# Shaping a minibinder against an OmpR/PhoB-type protein

Our target is an OmpR/PhoB-type domain-containing protein from Actinomycetes.

Target sequence: MINFCILGSFELRSEQGVWVPRGPKVRRLLALLLLRANQVVDIDTLAEELWDGAPPRTVVATIRTHVYHLRQMMAKESGRSELADRLTTEPTGYRMRVADDQVDVRRFQRLVGDGRSALAHGRTVEAARHLREALGLWHGAPLTNVPAGPVLARHVAHLEETRIRAMELWVETDMRLGLHRELIPDLRGLVAANLLNEWFHARLIEALHLSGRRGEALLAFRDLRRVLHEELGLEPSAELQRLHHEILATAG

Starting binder: MTHEEAHRLVAAIVRRFVRRDRAKNGGGKLTRKQRNRLFLIIFRLRRKFGLTDEDREYFLTLV

The two are predicted to dock like this:
């Protein structure tokens, strides 16, 4: 069974080992086909990714040569032609055929969906388990070893957005479980890694306040205001200003 | 603030970052790392101001 790892360094994993195409254009080609697995990726989209709007006049033939090399590499590295046969030629482009559980992005999406569903049905402990498993599939920024072109770059940006939404859902779930005190170290890490994410800052401030750490909550708000002003020229959200006011209004 | 005011504000912020990052490259093209960072900034600003996917697509054209 071959597993395709996108949520970090791009890798193909099997019992025989770990490998990735060596050529940068071939690596980009395979990554895009896998991100759009089981769908036809047309020649125009492949050309945009590989040449950023400046394709050679022989674009169709050049892509065909890259697909040939990719098939040869997959047959050689897997020890079997079965993987190479999953890369099919279609009337308008190419398609990589895989089962959803073979691609970590697809497993991630399913697990997040399971977590969201569990949360909607009041199964908060089950939701936390699904979300931790989903986030555990990530080993770094997507496709760290792939020199992404414009199409892949948009996919990577979208994946990073979905990671952040999953982290937000996980934090929300743990807050509902009353784990705000235990969550503070994680929230400090999330804030440090996402300095401009007001939502993580709000949750950190809230967790500090609920834990009786009012001074730290006030300092965290001041730090957020400073960063937003310096980097963006903006003020904290209305939610954050209300939270700050609530903390100040607490009898002390 | 109105939708149009928020749109103009975010566009101005994105243009400022693009100018600053291009200046770091001697006026050349943005690096892939710089573009990815800007994509995430656009994501955050869109959420902050409740802007639409159409606004997001416009902001991406500035990068």
């Amino acid at each position: 069974m071959i597993n395709f790892c996108i949520l970090g360094s791009f890798e193909l994993r099997s019992e025989q080992g770990v490998w990735v195409p060596r050529g940068p254009k071939v690596r980009r080609l395979l990554a895009l086909l896998l991100l759009r697995a089981n769908q036809v990726v047309d020649i125009d989209t492949l050309a945009e990714e590989l040449w950023d709007g400046a394709p050679p006049r022989t674009v169709v033939a050049t892509i065909r040569t890259h697909v040939y090399h990719l098939r040869q590499m997959m047959a050689k590295e897997s020890g079997r032609s079965e993987l190479a046969d999953r890369l099919t030629t279609e009337p308008t482009g190419y398609r990589m055929r895989v089962a959803d559980d073979q691609v970590d992005v697809r497993r991630f999406q399913r697990l997040v969906g399971d977590g969201r569903s569990a949360l909607a049905h009041g199964r908060t402990v089950e939701a936390a388990r699904h979300l931790r498993e989903a986030l555990g599939l990530w080993h770094g920024a997507p496709l760290t070893n792939v020199p992404a072109g414009p199409v892949l770059a948009r996919h990577v940006a979208h994946l990073e957005e979905t990671r952040i939404r999953a982290m937000e859902l996980w934090v929300e779930t743990d807050m509902r479980l009353g784990l705000h005190r235990e969550l503070i170290p994680d929230l400090r890490g999330l804030v440090a890694a996402n300095l401009l994410n007001e939502w993580f800052h709000a949750r950190l401030i809230e967790a500090l306040h609920l834990s009786g750490r009012r001074g730290e909550a006030l300092l965290a708000f001041r730090d957020l205001r400073r960063v937003l002003h310096e980097e963006l020229g903006l003020e904290p959200s209305a939610e954050l200003q209300r939270l700050h006011h609530e903390i100040l209004a607490t009898a002390g | 603030m109105t939708h149009e005011e928020a749109h103009r504000l975010v566009a101005a912020i994105v243009r400022r970052f693009v100018r600053r990052d291009r200046a770091k490259n001697g006026g050349g093209k943005l690096t892939r790392k710089q573009r990815n960072r800007l994509f995430l900034i656009i994501f955050r600003l869109r959420r902050k101001f409740g802007l639409t996917d159409e606004d997001r697509e416009y902001f991406l054209t500035l990068v």

Every structure and outcome here comes from computation, and none has been measured in an experiment.

## The face of helix 2

We begin with F43->K, in the binder's second helix, and this swap is expected to hurt. The phenylalanine lies against the target's E161, I164 and R165, whereas the lysine variant has no reliably predicted binding position. Charged residues have greasy stems too, and a ring probably covers those stems and the isoleucine better than lysine can. The starting design remains the current lead.

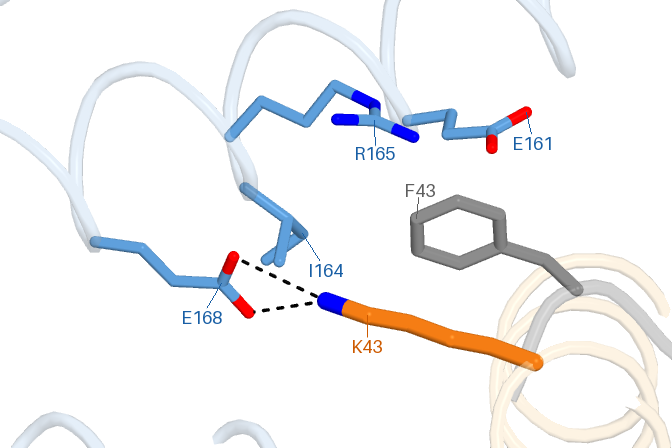
F43->K near target E161, I164, R165 and E168, with the old side chain gray, the new one orange and the target's residues blue. Dashes in these pictures mark polar contacts in a single prediction; the discussion ignores those that don't recur across predictions.

Now take F39->E with F43->R, both in helix 2. Together they are also expected to hurt. Binder F39 normally covers target A153 and A157, and with both rings gone the binder's placement becomes uncertain. Alanines offer a charge nothing to pair with, though we cannot divide the blame between these swaps.

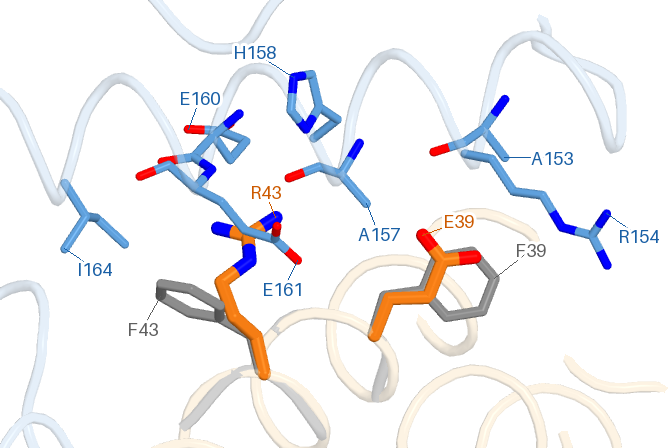
F39->E and F43->R, laid onto the earlier design's pose near target A153, A157, E161 and I164.

Pairing L9->M in helix 1 with F43->K is expected to hurt as well. Binder L9 only grazes target L234, and the variant gives no dependable complex to inspect. Since F43->K is unfavorable alone, we learn little about the methionine.

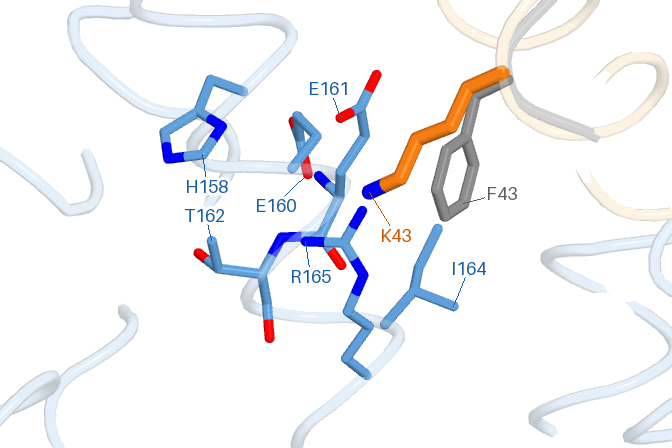
F43->K, laid onto the earlier design's pose near target E161, I164 and R165.

Earlier in helix 2 comes N36->V, which is expected to help. The asparagine hardly reaches target A153, while valine nestles against A153, V156 and A157. Binder F39 also picks up target R154. A compact nonpolar side chain seems to suit this patch of small nonpolar residues, and this variant becomes the current lead.

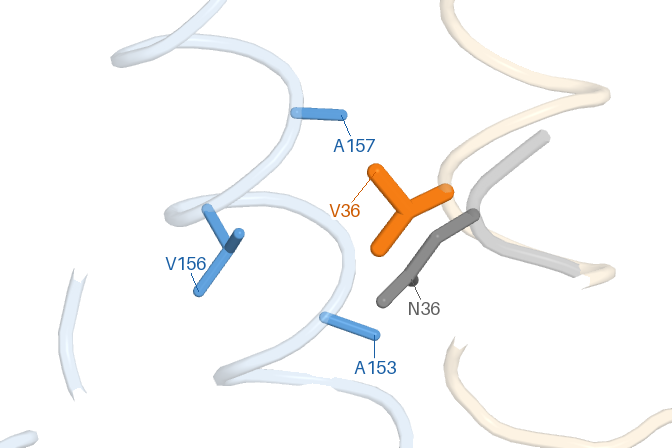
N36->V beside target A153, V156 and A157.

What about F43->H with K48->Y? The pair is expected to hurt badly. In the current lead, F43 rests on target E161 and R165, while K48 forms a salt bridge with target E198, leans on L234 and hydrogen-bonds to the E235 backbone. No trustworthy arrangement emerges for the variant. Histidine is more polar than phenylalanine and tyrosine lacks lysine's charge, so either could contribute.

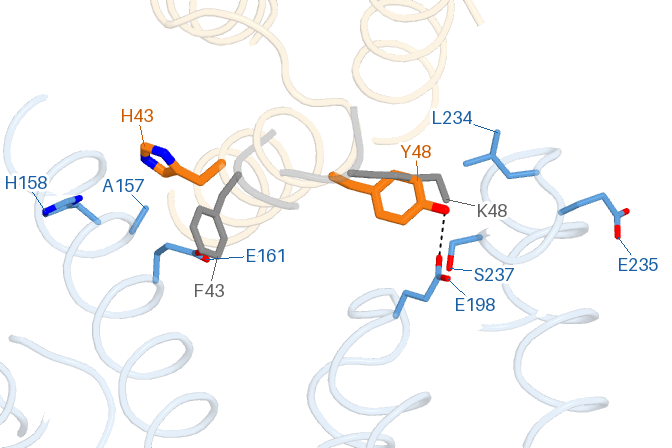
F43->H and K48->Y with target E161, E198, L234 and E235.

## Helix 1 and the flanking charges

Over in helix 1, L9->Y is expected to make little difference. Like the leucine in the current lead, tyrosine contacts target L234, and it adds hydrogen bonds to the backbone of L232 and G233. But contacts shuffle elsewhere, and binder K48 loses its hydrogen bond to target E235. Gains and losses may cancel, so L9 stays.

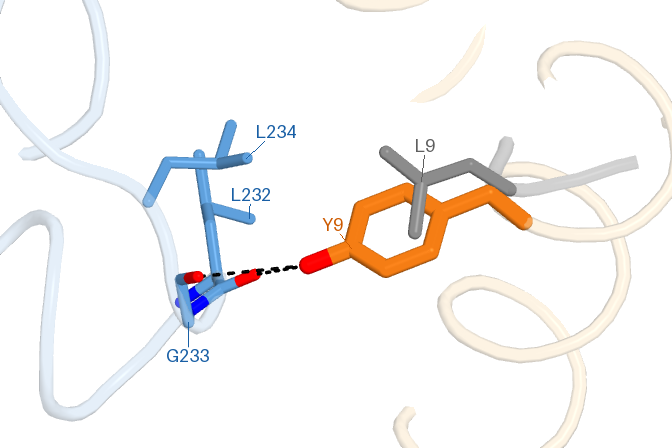
L9->Y beside target L232, G233 and L234.

The swap R37->K, in helix 2, is expected neither to help nor to hurt. Arginine only brushes target E231 here, and lysine finds no lasting partner. With the charge preserved, there is apparently little to lose. We keep R37.

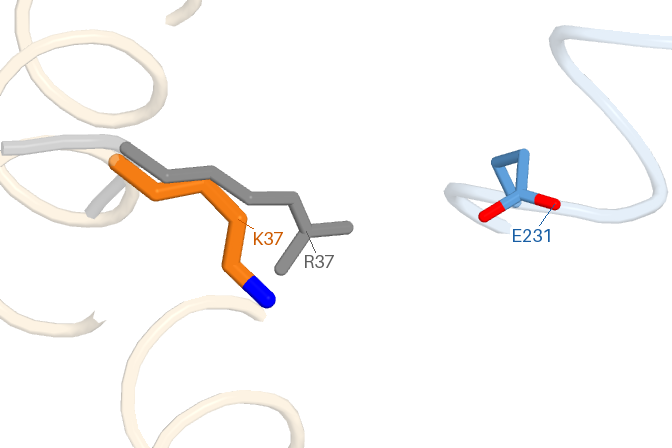
R37->K near target E231.

For K29->R, in the loop before helix 2, the expectation is again no real change. Lysine's salt bridge to target D52 gives way to a glancing contact, and binder L9 and V36 lose touch with target L234 and A153, respectively. Those losses don't explain the even result. K29 remains.

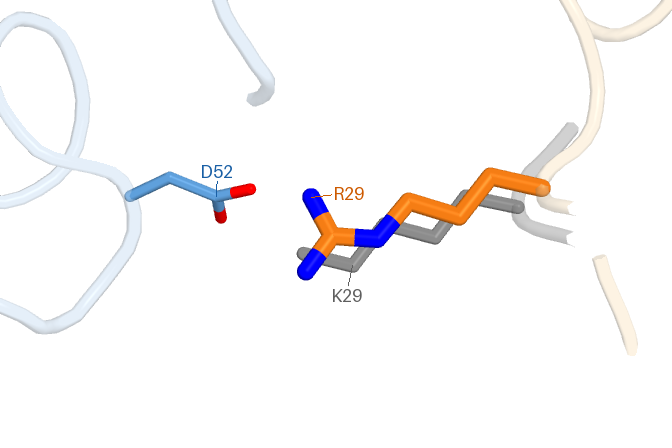
K29->R near target D52.

## Along helix 2

Next is L45->P, expected to hurt a great deal. The leucine merely skims target L232 and L234, yet with proline the binder cannot be placed with confidence. Proline lacks the backbone hydrogen that a helix uses for bonding, so the likely damage is to the binder's own fold.

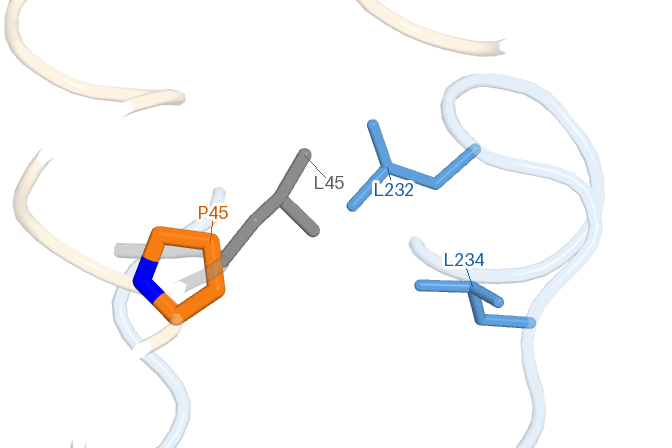
L45->P, laid onto the earlier design's pose near target L232 and L234.

At the same position, L45->Y is expected to hurt, though less severely. Tyrosine does settle against target L232, and some other contacts appear, but binder I13 and K48 both come away from target L234. The larger ring may displace its neighbors. Leucine plausibly offers both a good helix and the right size.

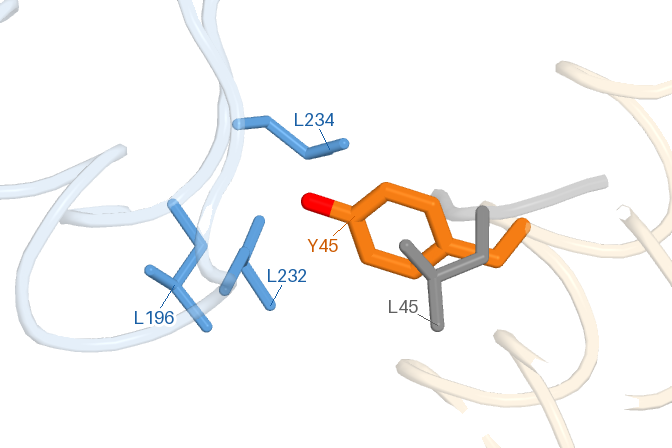
L45->Y with target L196, L232 and L234.

Returning to position 36, we find that V36->M is expected to hurt. Methionine meets the same target residues as valine, A153, V156 and A157, so the contacts alone don't explain it. Perhaps a long, flexible chain fits this patch less neatly than a short, branched one.

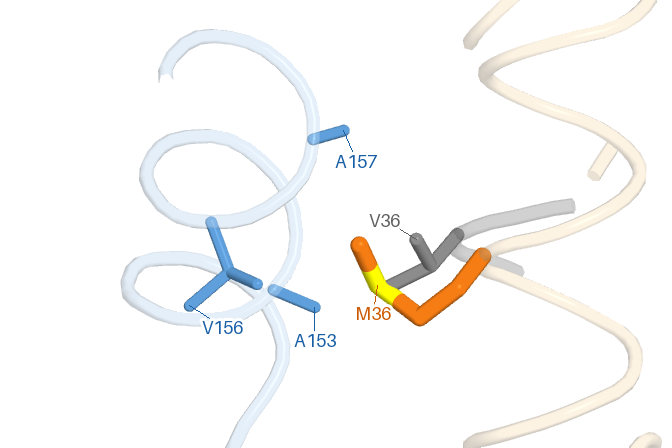
V36->M beside target A153, V156 and A157.

Combine V36->W with R47->Y, and the variant is expected to hurt severely. Tryptophan brings great bulk to the patch that valine covers, while tyrosine cannot reproduce R47's salt bridge with target E168. The predicted complex is too uncertain to read, and either swap could be responsible. The current lead still carries only N36->V.

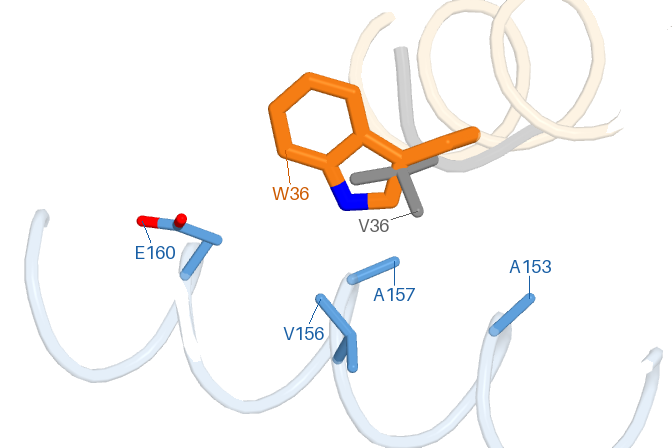
V36->W near target A153, V156, A157 and E160.

## Helix 1 beside target E231 and L232

Now consider F17->L in helix 1, which is expected to help greatly. Phenylalanine presses on target L232, whereas leucine only lightly touches E231 and L232. The new contacts lie elsewhere: binder R32 hydrogen-bonds to the target backbone at L143 and V146, and binder R35 pairs with target D52. Some disappear, including the salt bridge from binder R56 to target E161. One reading is that the smaller side chain lets the whole binder seat differently. This becomes the current lead, carrying L17 and V36.

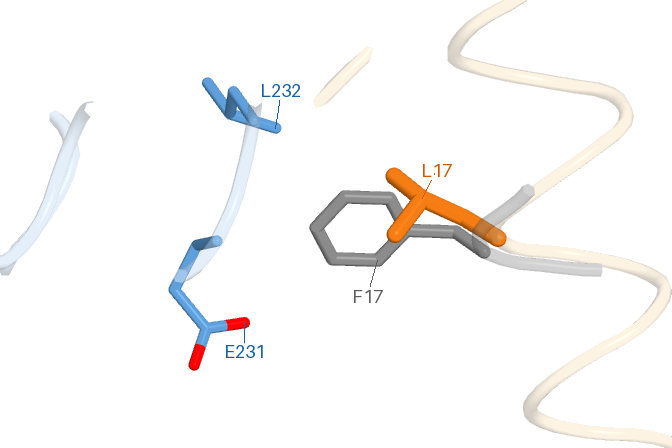
F17->L beside target E231 and L232.

One turn along, R20->K is expected to leave things about level. Arginine makes a salt bridge with target E231, and lysine holds no steady contact. That bridge may be worth little, as is common where water competes for charges. R20 stays.

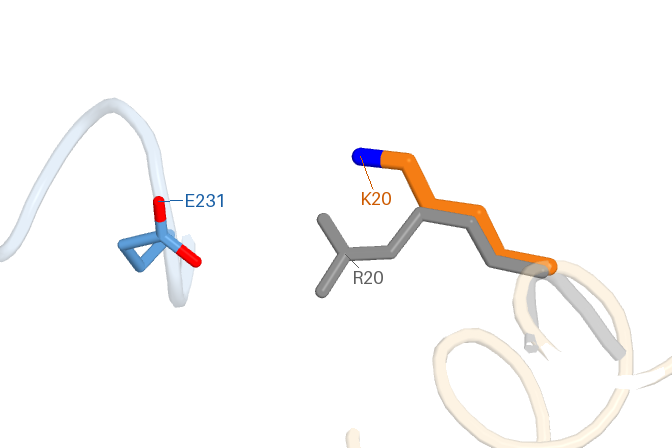
R20->K near target E231.

## Helices 2 and 3

Here we have R32->G in helix 2 and L60->F in helix 3, and together they are expected to help. Arginine rests on target A148 and hydrogen-bonds to the backbone of P142, L143 and V146, while glycine just grazes A148 and A153. At position 60, phenylalanine keeps leucine's contact with target R154 and extends to H158. Binder K29 also gains a hydrogen bond to the target's D52 backbone. An aromatic ring could suit those arginine and histidine neighbors, but neither swap is tested alone. Both enter the current lead.

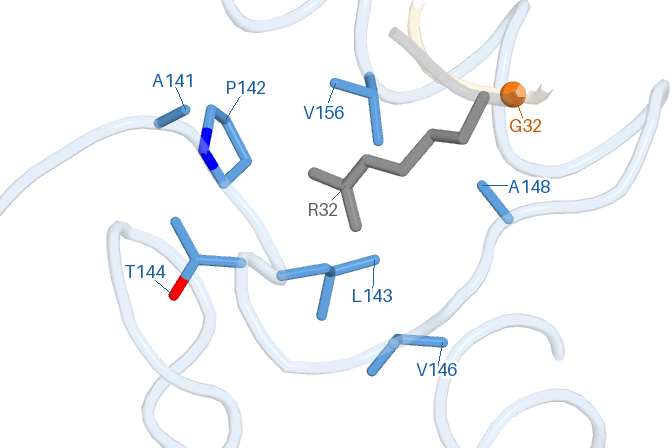
R32->G near target P142, L143, V146 and A148.

With L40->N, in the middle of helix 2, we expect no appreciable change. Leucine sits against target A157 and E160, and asparagine instead hydrogen-bonds to E160. The polar contact may roughly repay the lost packing. L40 is retained.

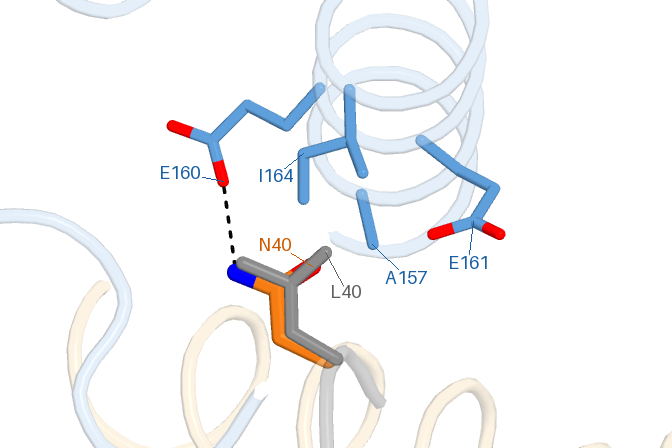
L40->N with target A157, E160, E161 and I164.

Next door, I41->M is expected to be neutral. Methionine keeps isoleucine's contact with target L196 and reaches L232, but binder R37 loses the salt bridge it now makes with target E231. This looks like another even trade, and I41 stays.

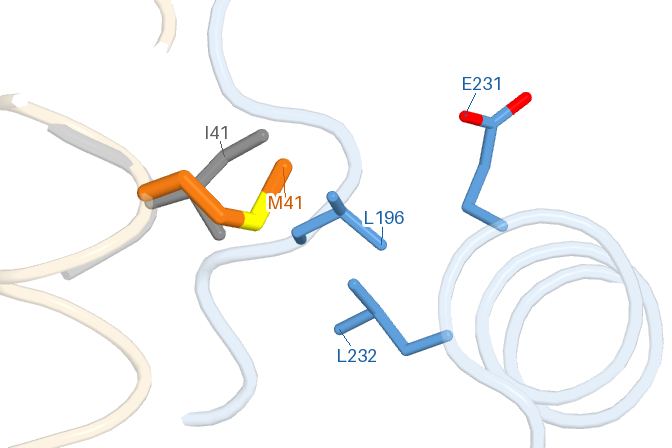
I41->M beside target L196, E231 and L232.

## The whole interface

The best design overall carries F17->L, R32->G, N36->V and L60->F. It is predicted to be far better than the start, with a confidently modelled interface.

Final binder: MTHEEAHRLVAAIVRRLVRRDRAKNGGGKLTGKQRVRLFLIIFRLRRKFGLTDEDREYFFTLV

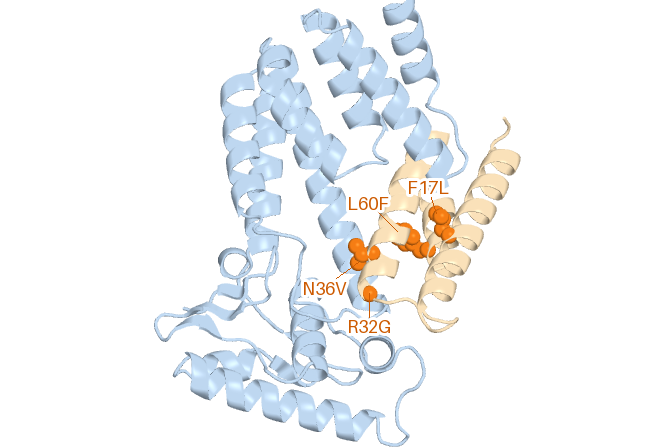
The final complex, with the target pale blue, the binder pale orange and the side chains that differ from the start as orange spheres.

So what does this target want? The predictions favor nonpolar side chains along the target helix running through A153 to E161. That means a compact valine at binder position 36 and aromatic rings at 39 and 43, with direct evidence for V36 and F43. Binder F60 extends this surface over target R154 and H158, though its support comes only in combination with G32.

Around that core, the favored design pairs positive side chains with acidic ones: binder R35 with target D52, R44 with E161, R47 with E168 and K48 with E198. None is tested alone. Binder I13 and F49 cover target L234, and leucine is preferred at binder positions 17 and 45, although both make little target contact.

The predictions argue against replacing the central rings with charges, lengthening the side chain at 36, or putting proline or tyrosine at 45. They tolerate the single swaps tried at 9, 20, 29, 37, 40 and 41. Above all, they appear to favor side chains sized to fit the whole interface, since an extra local contact need not improve the design.